# Mutating a nanobody against a LytTR family protein

The target is a LytTR family DNA-binding domain-containing protein from Fructilactobacillus sanfranciscensis.

Target sequence: MLFLPQIVRFYTENGAVICETDNQHHYRIKERIYFLHNQLPKEMFLQISSAEIVNINKIDYFSLSKAGRYQINLTNGTLTYVSRRFVKTIKEDLS

Starting nanobody, numbered sequentially rather than by an antibody scheme: QVQLQESGGGLVQPGGSLRLSCAASGSTISGNLVGWYRQAPGKQREPVAISLTERITLYAEPVKGRFTISRDNAQNKVYLQMNSLKPEDTAVYYCWLRDTDTDAESWGQGTQVTVSS

Co-folded model of the target and the binder:
Amino acid sequence: MLFLPQIVRFYTENGAVICETDNQHHYRIKERIYFLHNQLPKEMFLQISSAEIVNINKIDYFSLSKAGRYQINLTNGTLTYVSRRFVKTIKEDLS
Amino acid sequence: QVQLQESGGGLVQPGGSLRLSCAASGSTISGNLVGWYRQAPGKQREPVAISLTERITLYAEPVKGRFTISRDNAQNKVYLQMNSLKPEDTAVYYCWLRDTDTDAESWGQGTQVTVSS
Repeated sequence: MLFLPQIVRFYTENGAVICETDNQHHYRIKERIYFLHNQLPKEMFLQISSAEIVNINKIDYFSLSKAGRYQINLTNGTLTYVSRRFVKTIKEDLS
Repeated sequence: QVQLQESGGGLVQPGGSLRLSCAASGSTISGNLVGWYRQAPGKQREPVAISLTERITLYAEPVKGRFTISRDNAQNKVYLQMNSLKPEDTAVYYCWLRDTDTDAESWGQGTQVTVSS
């Protein structure tokens, strides 16, 4: 049983949704990203692309590339990128 | 058209503090991305802090733990509290807004921050 504060992100790999934790353990789960986005606490989780959700409390720092993408460094050392569509996702979460 | 006006820059000694303000007009900051970039002489403009929402903020590595971005929706203003300032923080600081509906970006004219002993 996974405890939400231990989760760093959910991402898609080879058609499967993977839950990654603080300890860099990886668990395959049956739920799809869109379902997780709708069910997870918005105060804790942010969808950053069609294929990835991050735990807000696990964001360490960010940088911007010249291409306008945000690079997010997570507290467990994982690097990921935020798509331009995350702007629209953020607005939907706030409504 | 969105207009952004920065204020609060100045000269300060290392270890000091400054608070930058950005007044927005022509659009509300509520529901939009707002933030601060900076540009030191001879360098490219770089991001400093971005407020994605009222609760979600991102900080660049060099300023994490020292700078705090905040919003005042009632006055339509964005702030940057800068503590423990270092000479390498010397730059022109720009207020930034990105409209979440149109993806259009707006920039202020900038305010100078100089940190020197």

All structures and effects below are computational predictions, and none has been confirmed by experiment.

## L52P, I56F, L58K and T100R

Problem: What happens when the starting binder takes L52P, I56F and L58K in CDR2 and T100R in CDR3?

Solution: Predicted affinity falls sharply, and the start remains the running best. Originally, binder L52 rests on target F86 and I90, binder I56 on the target's own I56, binder L58 on target I59 and F62, and binder T100 on target V87 and K91. The variant cannot be placed reliably. Putting lysine against a hydrophobic surface is one plausible cause, but no mutation is isolated.

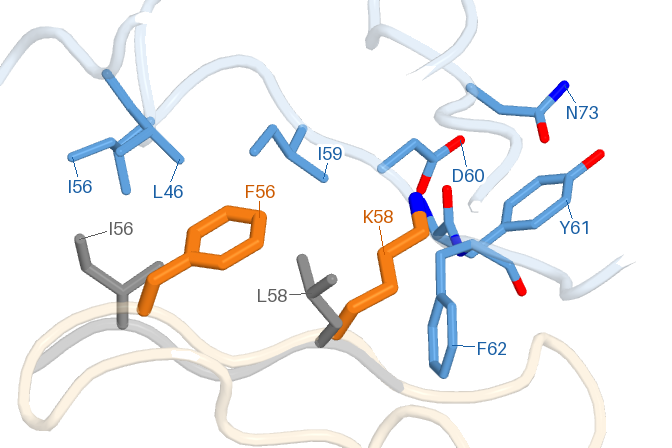
I56F and L58K laid onto the earlier pose near target I56, I59 and F62, with old side chains gray, new ones orange and target residues blue. Each close-up shows one of several predicted models, with close polar atoms joined by dashes; a bond that most other predictions lack is treated as absent in the text.

## Y59W

Problem: How does Y59W, a larger aromatic ring in CDR2, affect the binder?

Solution: It is predicted to be deleterious and is dropped. Binder Y59 pairs with target strand residue F62 through a backbone hydrogen bond, whereas the variant has no dependable pose. Tryptophan offers the same backbone groups, so this contact alone does not explain the loss.

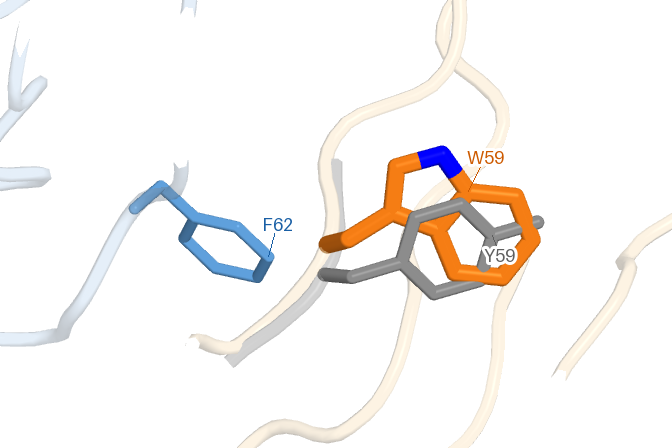
Y59W beside target F62.

## A104D

Problem: What does A104D, an added negative charge in CDR3, do?

Solution: The modelled interface deteriorates, so the running best is unchanged. Binder A104 has no consistent target partner, yet the variant's placement becomes uncertain. The contacts offer no explanation.

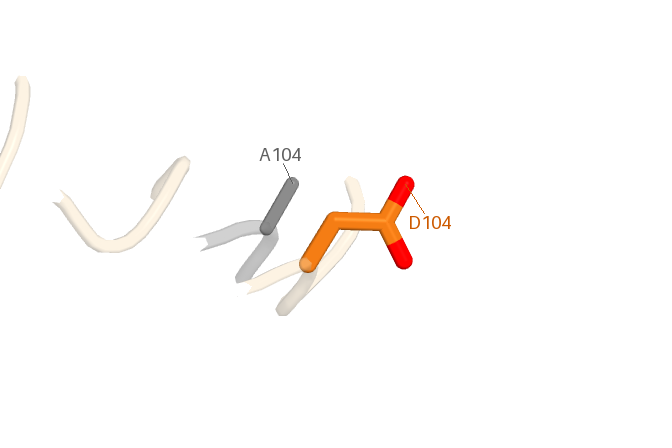
A104D, with no target residue near enough to draw.

## T53H, I56L, T100D and A104D

Problem: How do T53H and I56L in CDR2 fare together with T100D and A104D in CDR3?

Solution: Predicted affinity rises, and all four mutations enter the running best. Binder H53 keeps threonine's contact with target L94. At binder position 56, leucine retains target I56 and also reaches target L46 and L94, perhaps because it branches farther from the backbone than isoleucine. Binder D100 trades threonine's packing for a salt bridge to target K91, taking over from binder D101.

Hydrogen bonds also appear from the binder's G31 backbone to target K91 and from binder R55 to the target's L94 backbone, while binder L52 leaves target I90. No single mutation can be credited, and binder D104 still has no consistent partner.

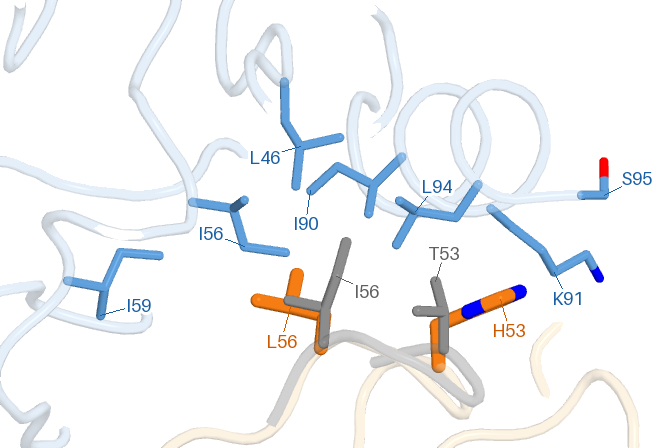
I56L and T53H among target L46, I56, K91 and L94.

## I50W, L52Y, L58I and R98P

Problem: What follows from I50W, L52Y and L58I in CDR2, plus R98P in CDR3?

Solution: The set is predicted to be strongly deleterious and is discarded. In the running best, binder I50, L52 and L58 together cover target I59, F62, Y70 and I72, while binder R98 lies near the similarly charged target R84. No reliable complex emerges for the variant. The larger rings may crowd this patch, or proline may distort CDR3.

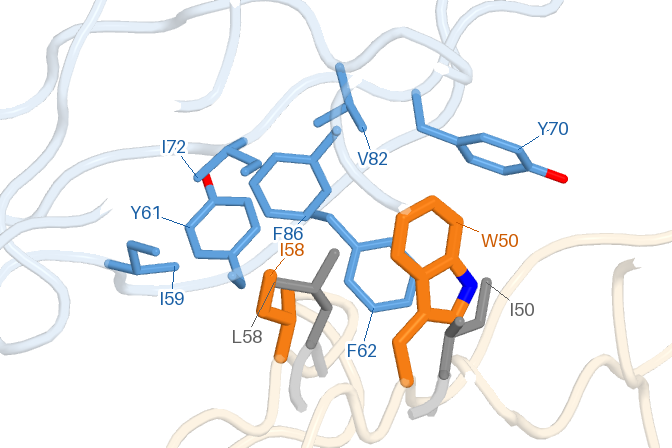
L58I and I50W near target I59, F62, Y70 and I72.

## L33T

Problem: What is the effect of L33T, a smaller and more polar residue in CDR1?

Solution: The modelled interface improves greatly, and T33 joins the running best. Binder L33 only grazes target Y70 and V87, whereas threonine hydrogen-bonds to K91 on the target helix. A small polar group seems more useful here than a loosely packed hydrocarbon.

Target K91 also exchanges its bond to the binder's G31 backbone for one to the L52 backbone. Binder R98 gains a hydrogen bond to target Y70, and binder D101 a salt bridge to target K88.

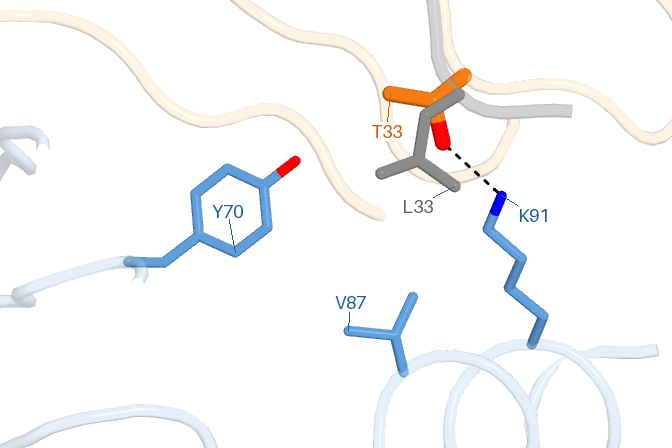
L33T beside target Y70, V87 and K91.

## R55K, L56Y, Y59R and D101Y

Problem: How does the binder respond to R55K, L56Y and Y59R in CDR2 with D101Y in CDR3?

Solution: Predicted affinity falls steeply, and none is kept. The mutations put several binder contacts at risk: R55 with target L94, L56 with its hydrophobic patch, Y59 with the target F62 backbone, and D101 with target K88. Without a trustworthy pose for the variant, it is unclear which matters most.

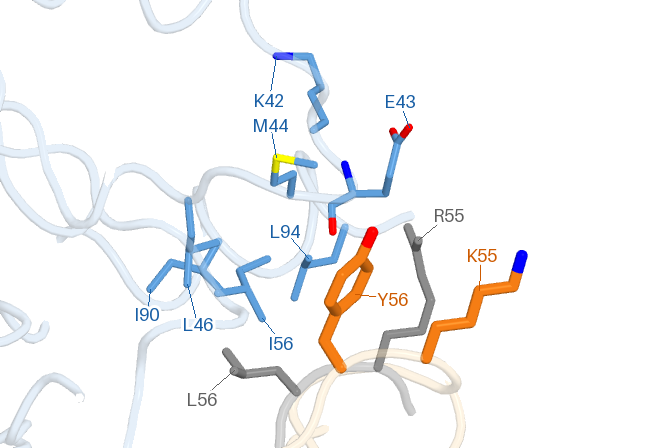
L56Y and R55K near target E43, L46, I56 and L94.

## L56V

Problem: What comes of shortening a CDR2 side chain with L56V?

Solution: The mutation is predicted to be deleterious, so leucine stays. Binder L56 spans target L46, I56 and L94, but valine holds only L46 and appears too short to fill the site. Elsewhere, the binder's N32 backbone bonds to target K91 and binder L52 meets target V87, while binder R71 brings a like charge near K91.

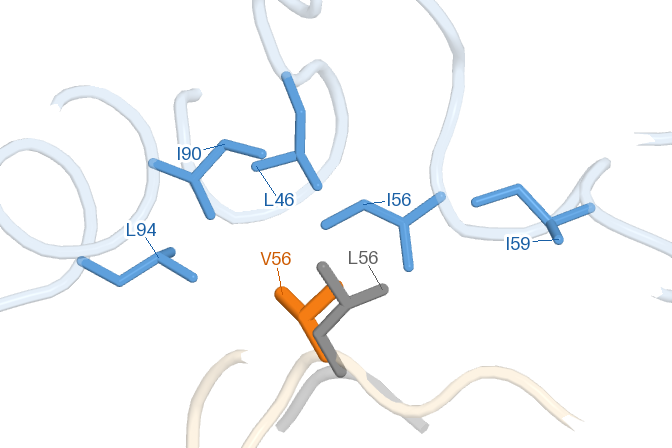
L56V facing target L46, I56 and L94.

## L56K

Problem: What about L56K, a long, charged side chain at the same position?

Solution: The modelled interface deteriorates severely, and leucine again stays. The variant has no credible placement. Leucine's three target partners are all nonpolar, so lysine would probably have to shed water from its charge with nothing to compensate.

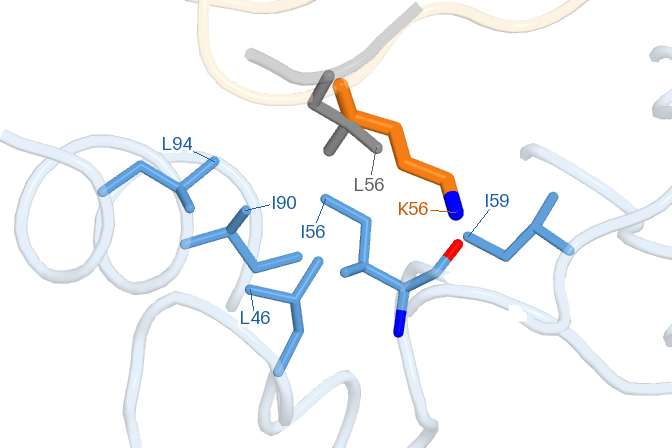
L56K laid onto the earlier pose, near target L46, I56 and L94.

## R98E

Problem: How does the charge reversal R98E in CDR3 turn out?

Solution: It is predicted to be beneficial and is carried forward. Binder R98 hydrogen-bonds to target Y70, whereas E98 has no lasting contact. The binder's D100 backbone gains a bond to target K88, but binder D101 loses its bridge to K88, and the binder's L52 backbone its bond to target K91.

These exchanges do not readily explain the gain. Longer-range electrostatics may, since target R84, K88 and K91 make this region positive.

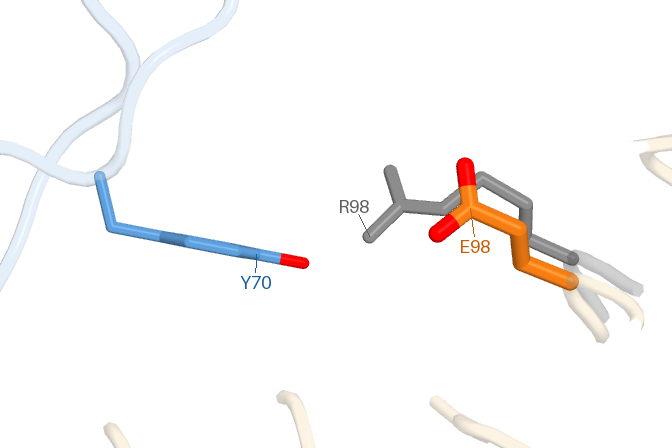
R98E near target Y70.

## I50F, L52D, Y59R and D103E

Problem: What results from I50F, L52D and Y59R in CDR2, combined with D103E in CDR3?

Solution: Predicted affinity falls far below that of the running best, which stands. Binder F50 keeps target F62 but loses Y70. Binder D52 stays against Y70, adding a hydrogen bond to it and a salt bridge to target R84. Binder E103 newly pairs with target K88, and binder R59 preserves the backbone bond to F62.

Despite some new packing elsewhere, binder H53 and L56 both lose target L94, and binder framework residue Y37 loses target L64. The added polar contacts apparently cannot repay the lost hydrophobic ones.

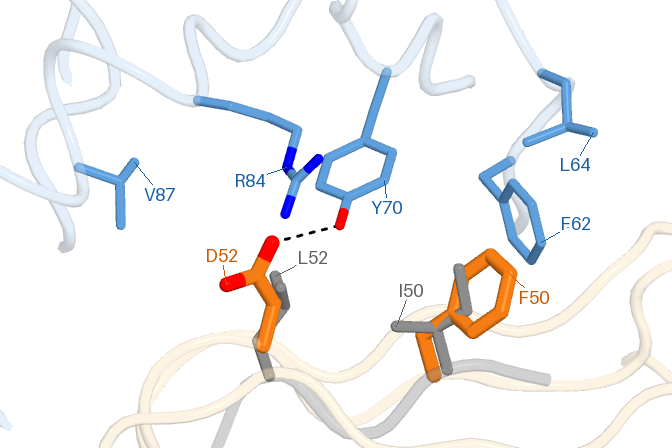
L52D and I50F near target F62, Y70 and R84.

## T33L, H53T, L56I and D100S

Problem: What happens if T33L, H53T and L56I restore starting residues in CDR1 and CDR2, alongside D100S in CDR3?

Solution: The combination is predicted to be highly deleterious and is set aside. Binder position 33 swaps its hydrogen bond to target K91 for contact with target Y70, position 53 shifts from target L94 to I90, and position 56 retains only target L46. Binder S100 hydrogen-bonds to K91, but aspartate's salt bridge and backbone bond to target K88 are gone. Weakening both polar and hydrophobic anchors is a likely cause.

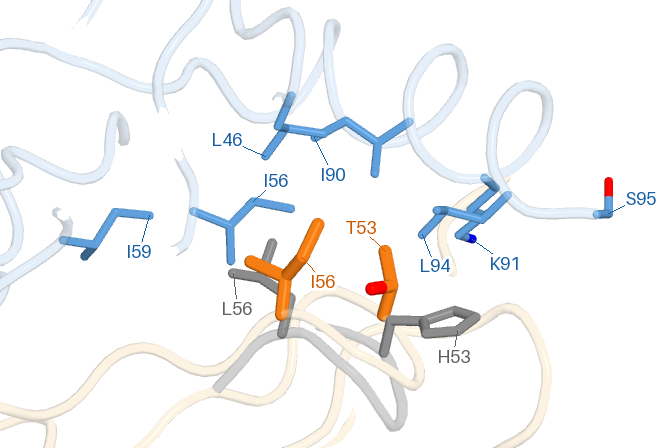
L56I and H53T among target L46, I56, I90 and L94.

## T33D

Problem: What does an acidic residue in CDR1, T33D, do?

Solution: Predicted affinity falls a long way, so threonine is retained. Binder T33 bonds to target K91, but aspartate pairs with target R84 instead. Binder H53 loses target L94, and binder L56 loses target I56. The new salt bridge may draw the binder away from its hydrophobic seat.

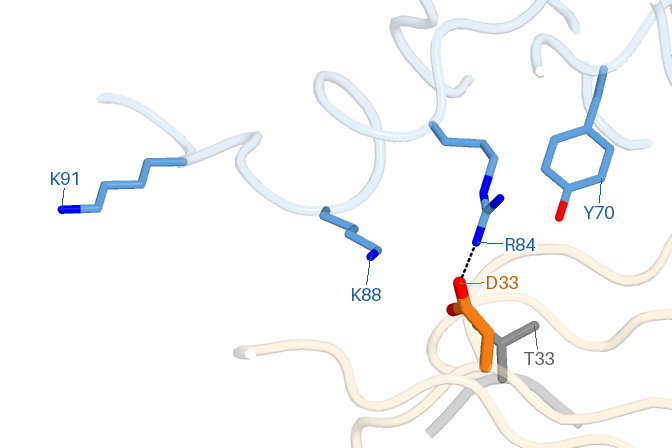
T33D with target Y70, R84, K88 and K91.

## N32S, L52F, H53N and L56M

Problem: How does N32S in CDR1 fare with L52F, H53N and L56M in CDR2?

Solution: The modelled interface deteriorates greatly, leaving the running best in place. Binder S32 loses a faint contact with target K91, and binder N53 loses target L94. Binder F52 touches target V87 as well as Y70, while binder M56 keeps target L46 but exchanges I56 and L94 for V82.

Binder E98 and D103 gain salt bridges to target K88, yet binder T33 loses its bond to K91. Here too, new charge pairs seem a poor trade for the established contacts.

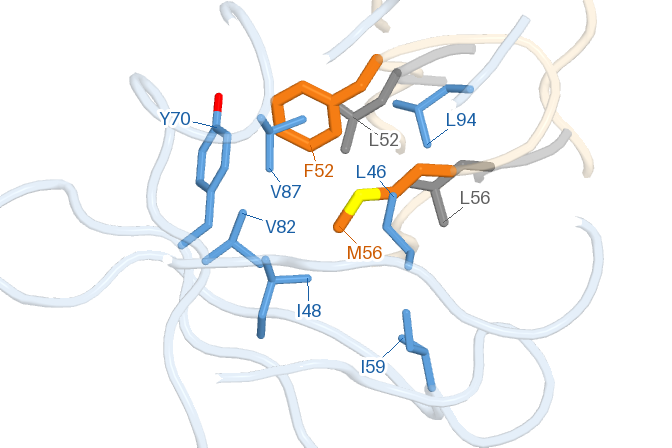
L56M and L52F near target L46, Y70, V82 and V87.

## H53V

Problem: What is the effect of H53V in CDR2?

Solution: It is predicted to be neutral, and the running best keeps histidine. Both side chains lie against target L94, which suggests that this contact does not depend on histidine's ring or polarity.

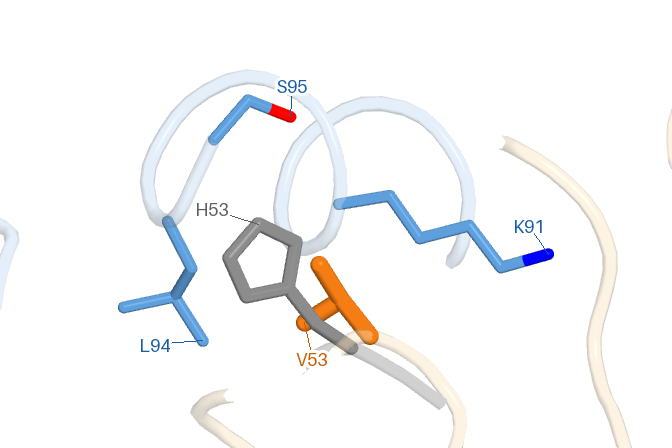
H53V beside target K91, L94 and S95.

## G31I, T33H, H53T and D103E

Problem: What follows from G31I and T33H in CDR1, H53T in CDR2 and D103E in CDR3?

Solution: Predicted affinity falls heavily, and the variant is dropped. Binder H33 rests on target V87 instead of bonding to K91, which now bonds to the binder's I31 backbone. Binder T53 touches target I90 and K91 as well as L94, and binder position 103 remains unengaged. Meanwhile, binder I50 loses target Y70, and binder L56 loses target I56 and L94. A bulkier CDR1 may displace CDR2, though the mutations cannot be separated.

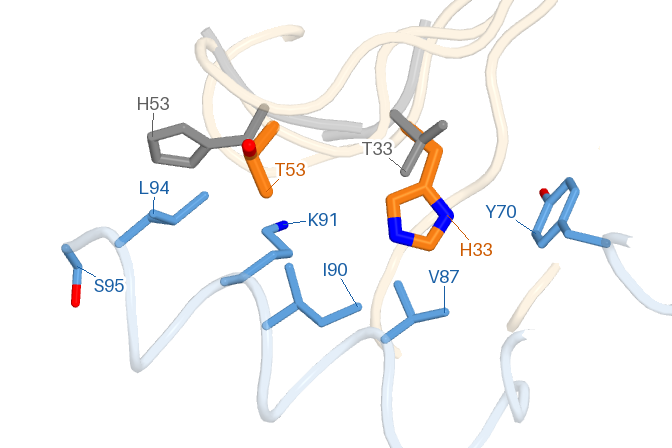
H53T and T33H near target V87, I90, K91 and L94.

## T33L, H53T, T57L and E98R

Problem: How do the reversions T33L, H53T and E98R behave with T57L in CDR2?

Solution: They are predicted to be very deleterious together, and none is adopted. Binder L33 touches target Y70 in place of threonine's bond to K91, binder T53 moves from target L94 to K91, and binder L56 also loses L94. Binder position 57 has no stable contact either way. Restored binder R98 sits near target R84, consistent with charge repulsion contributing to the loss.

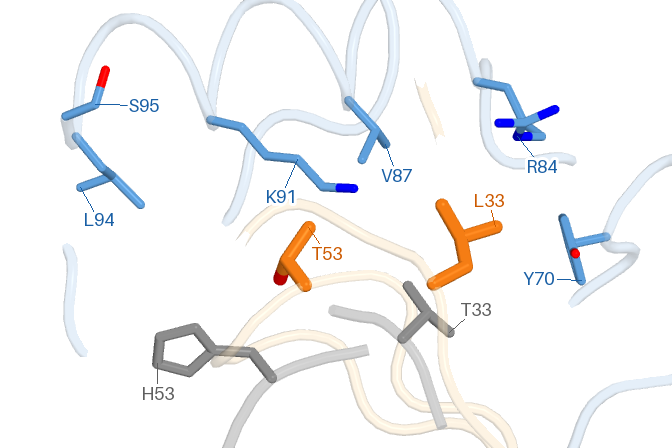
H53T and T33L near target Y70, K91 and L94.

## D101N

Problem: What does removing a CDR3 charge with D101N do?

Solution: Predicted affinity is essentially unchanged, and aspartate stays. Either residue only brushes target K88. Binder D101 lost its salt bridge when R98E came in, so its charge probably contributes little here.

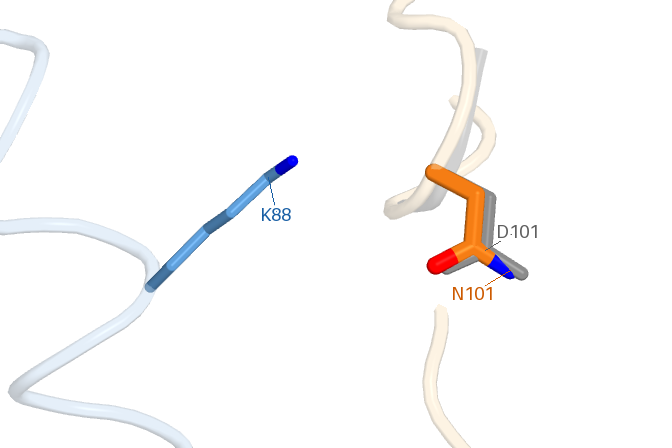
D101N beside target K88.

## What this target wants from a binder

The best design overall carries L33T, T53H, I56L, R98E, T100D and A104D. Its interface is confidently modelled, and its predicted affinity is far above that of the start.

Final sequence: QVQLQESGGGLVQPGGSLRLSCAASGSTISGNTVGWYRQAPGKQREPVAISLHERLTLYAEPVKGRFTISRDNAQNKVYLQMNSLKPEDTAVYYCWLEDDDTDDESWGQGTQVTVSS

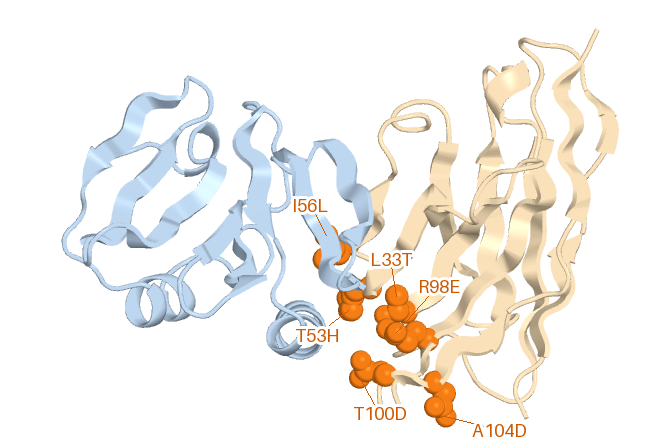
The whole final complex, with the target pale blue, the binder pale orange and side chains that differ from the start as orange spheres.

The predictions favor hydrophobic coverage of the target's strands. Binder Y37, P47, I50, L52 and L58 together cover target F62, L64, Y70 and the nearby loop residue I59. Alongside them, the binder's Y59 backbone pairs with target F62, binder E61 rests on target Y61, and binder K64 forms a salt bridge with target D60.

At binder position 56, leucine is the best residue tried, reaching target L46, I56 and L94, while shorter valine and charged lysine are disfavored. Target L94 also receives a backbone hydrogen bond from binder R55 and packing from binder position 53, where histidine and valine serve about equally.

Near the target's basic helix, the predictions favor small, neutral threonine at binder position 33 to hydrogen-bond with target K91, which binder D100 also holds by a salt bridge. Glutamate is preferred over arginine at binder position 98, and position 101 needs no charge.

The changes to avoid are aspartate or leucine at binder position 33, and any that gain salt bridges at the cost of packing around target L94. Aromatic residues at binder positions 50 and 52 also look unfavorable, although they appear only in combination with other mutations.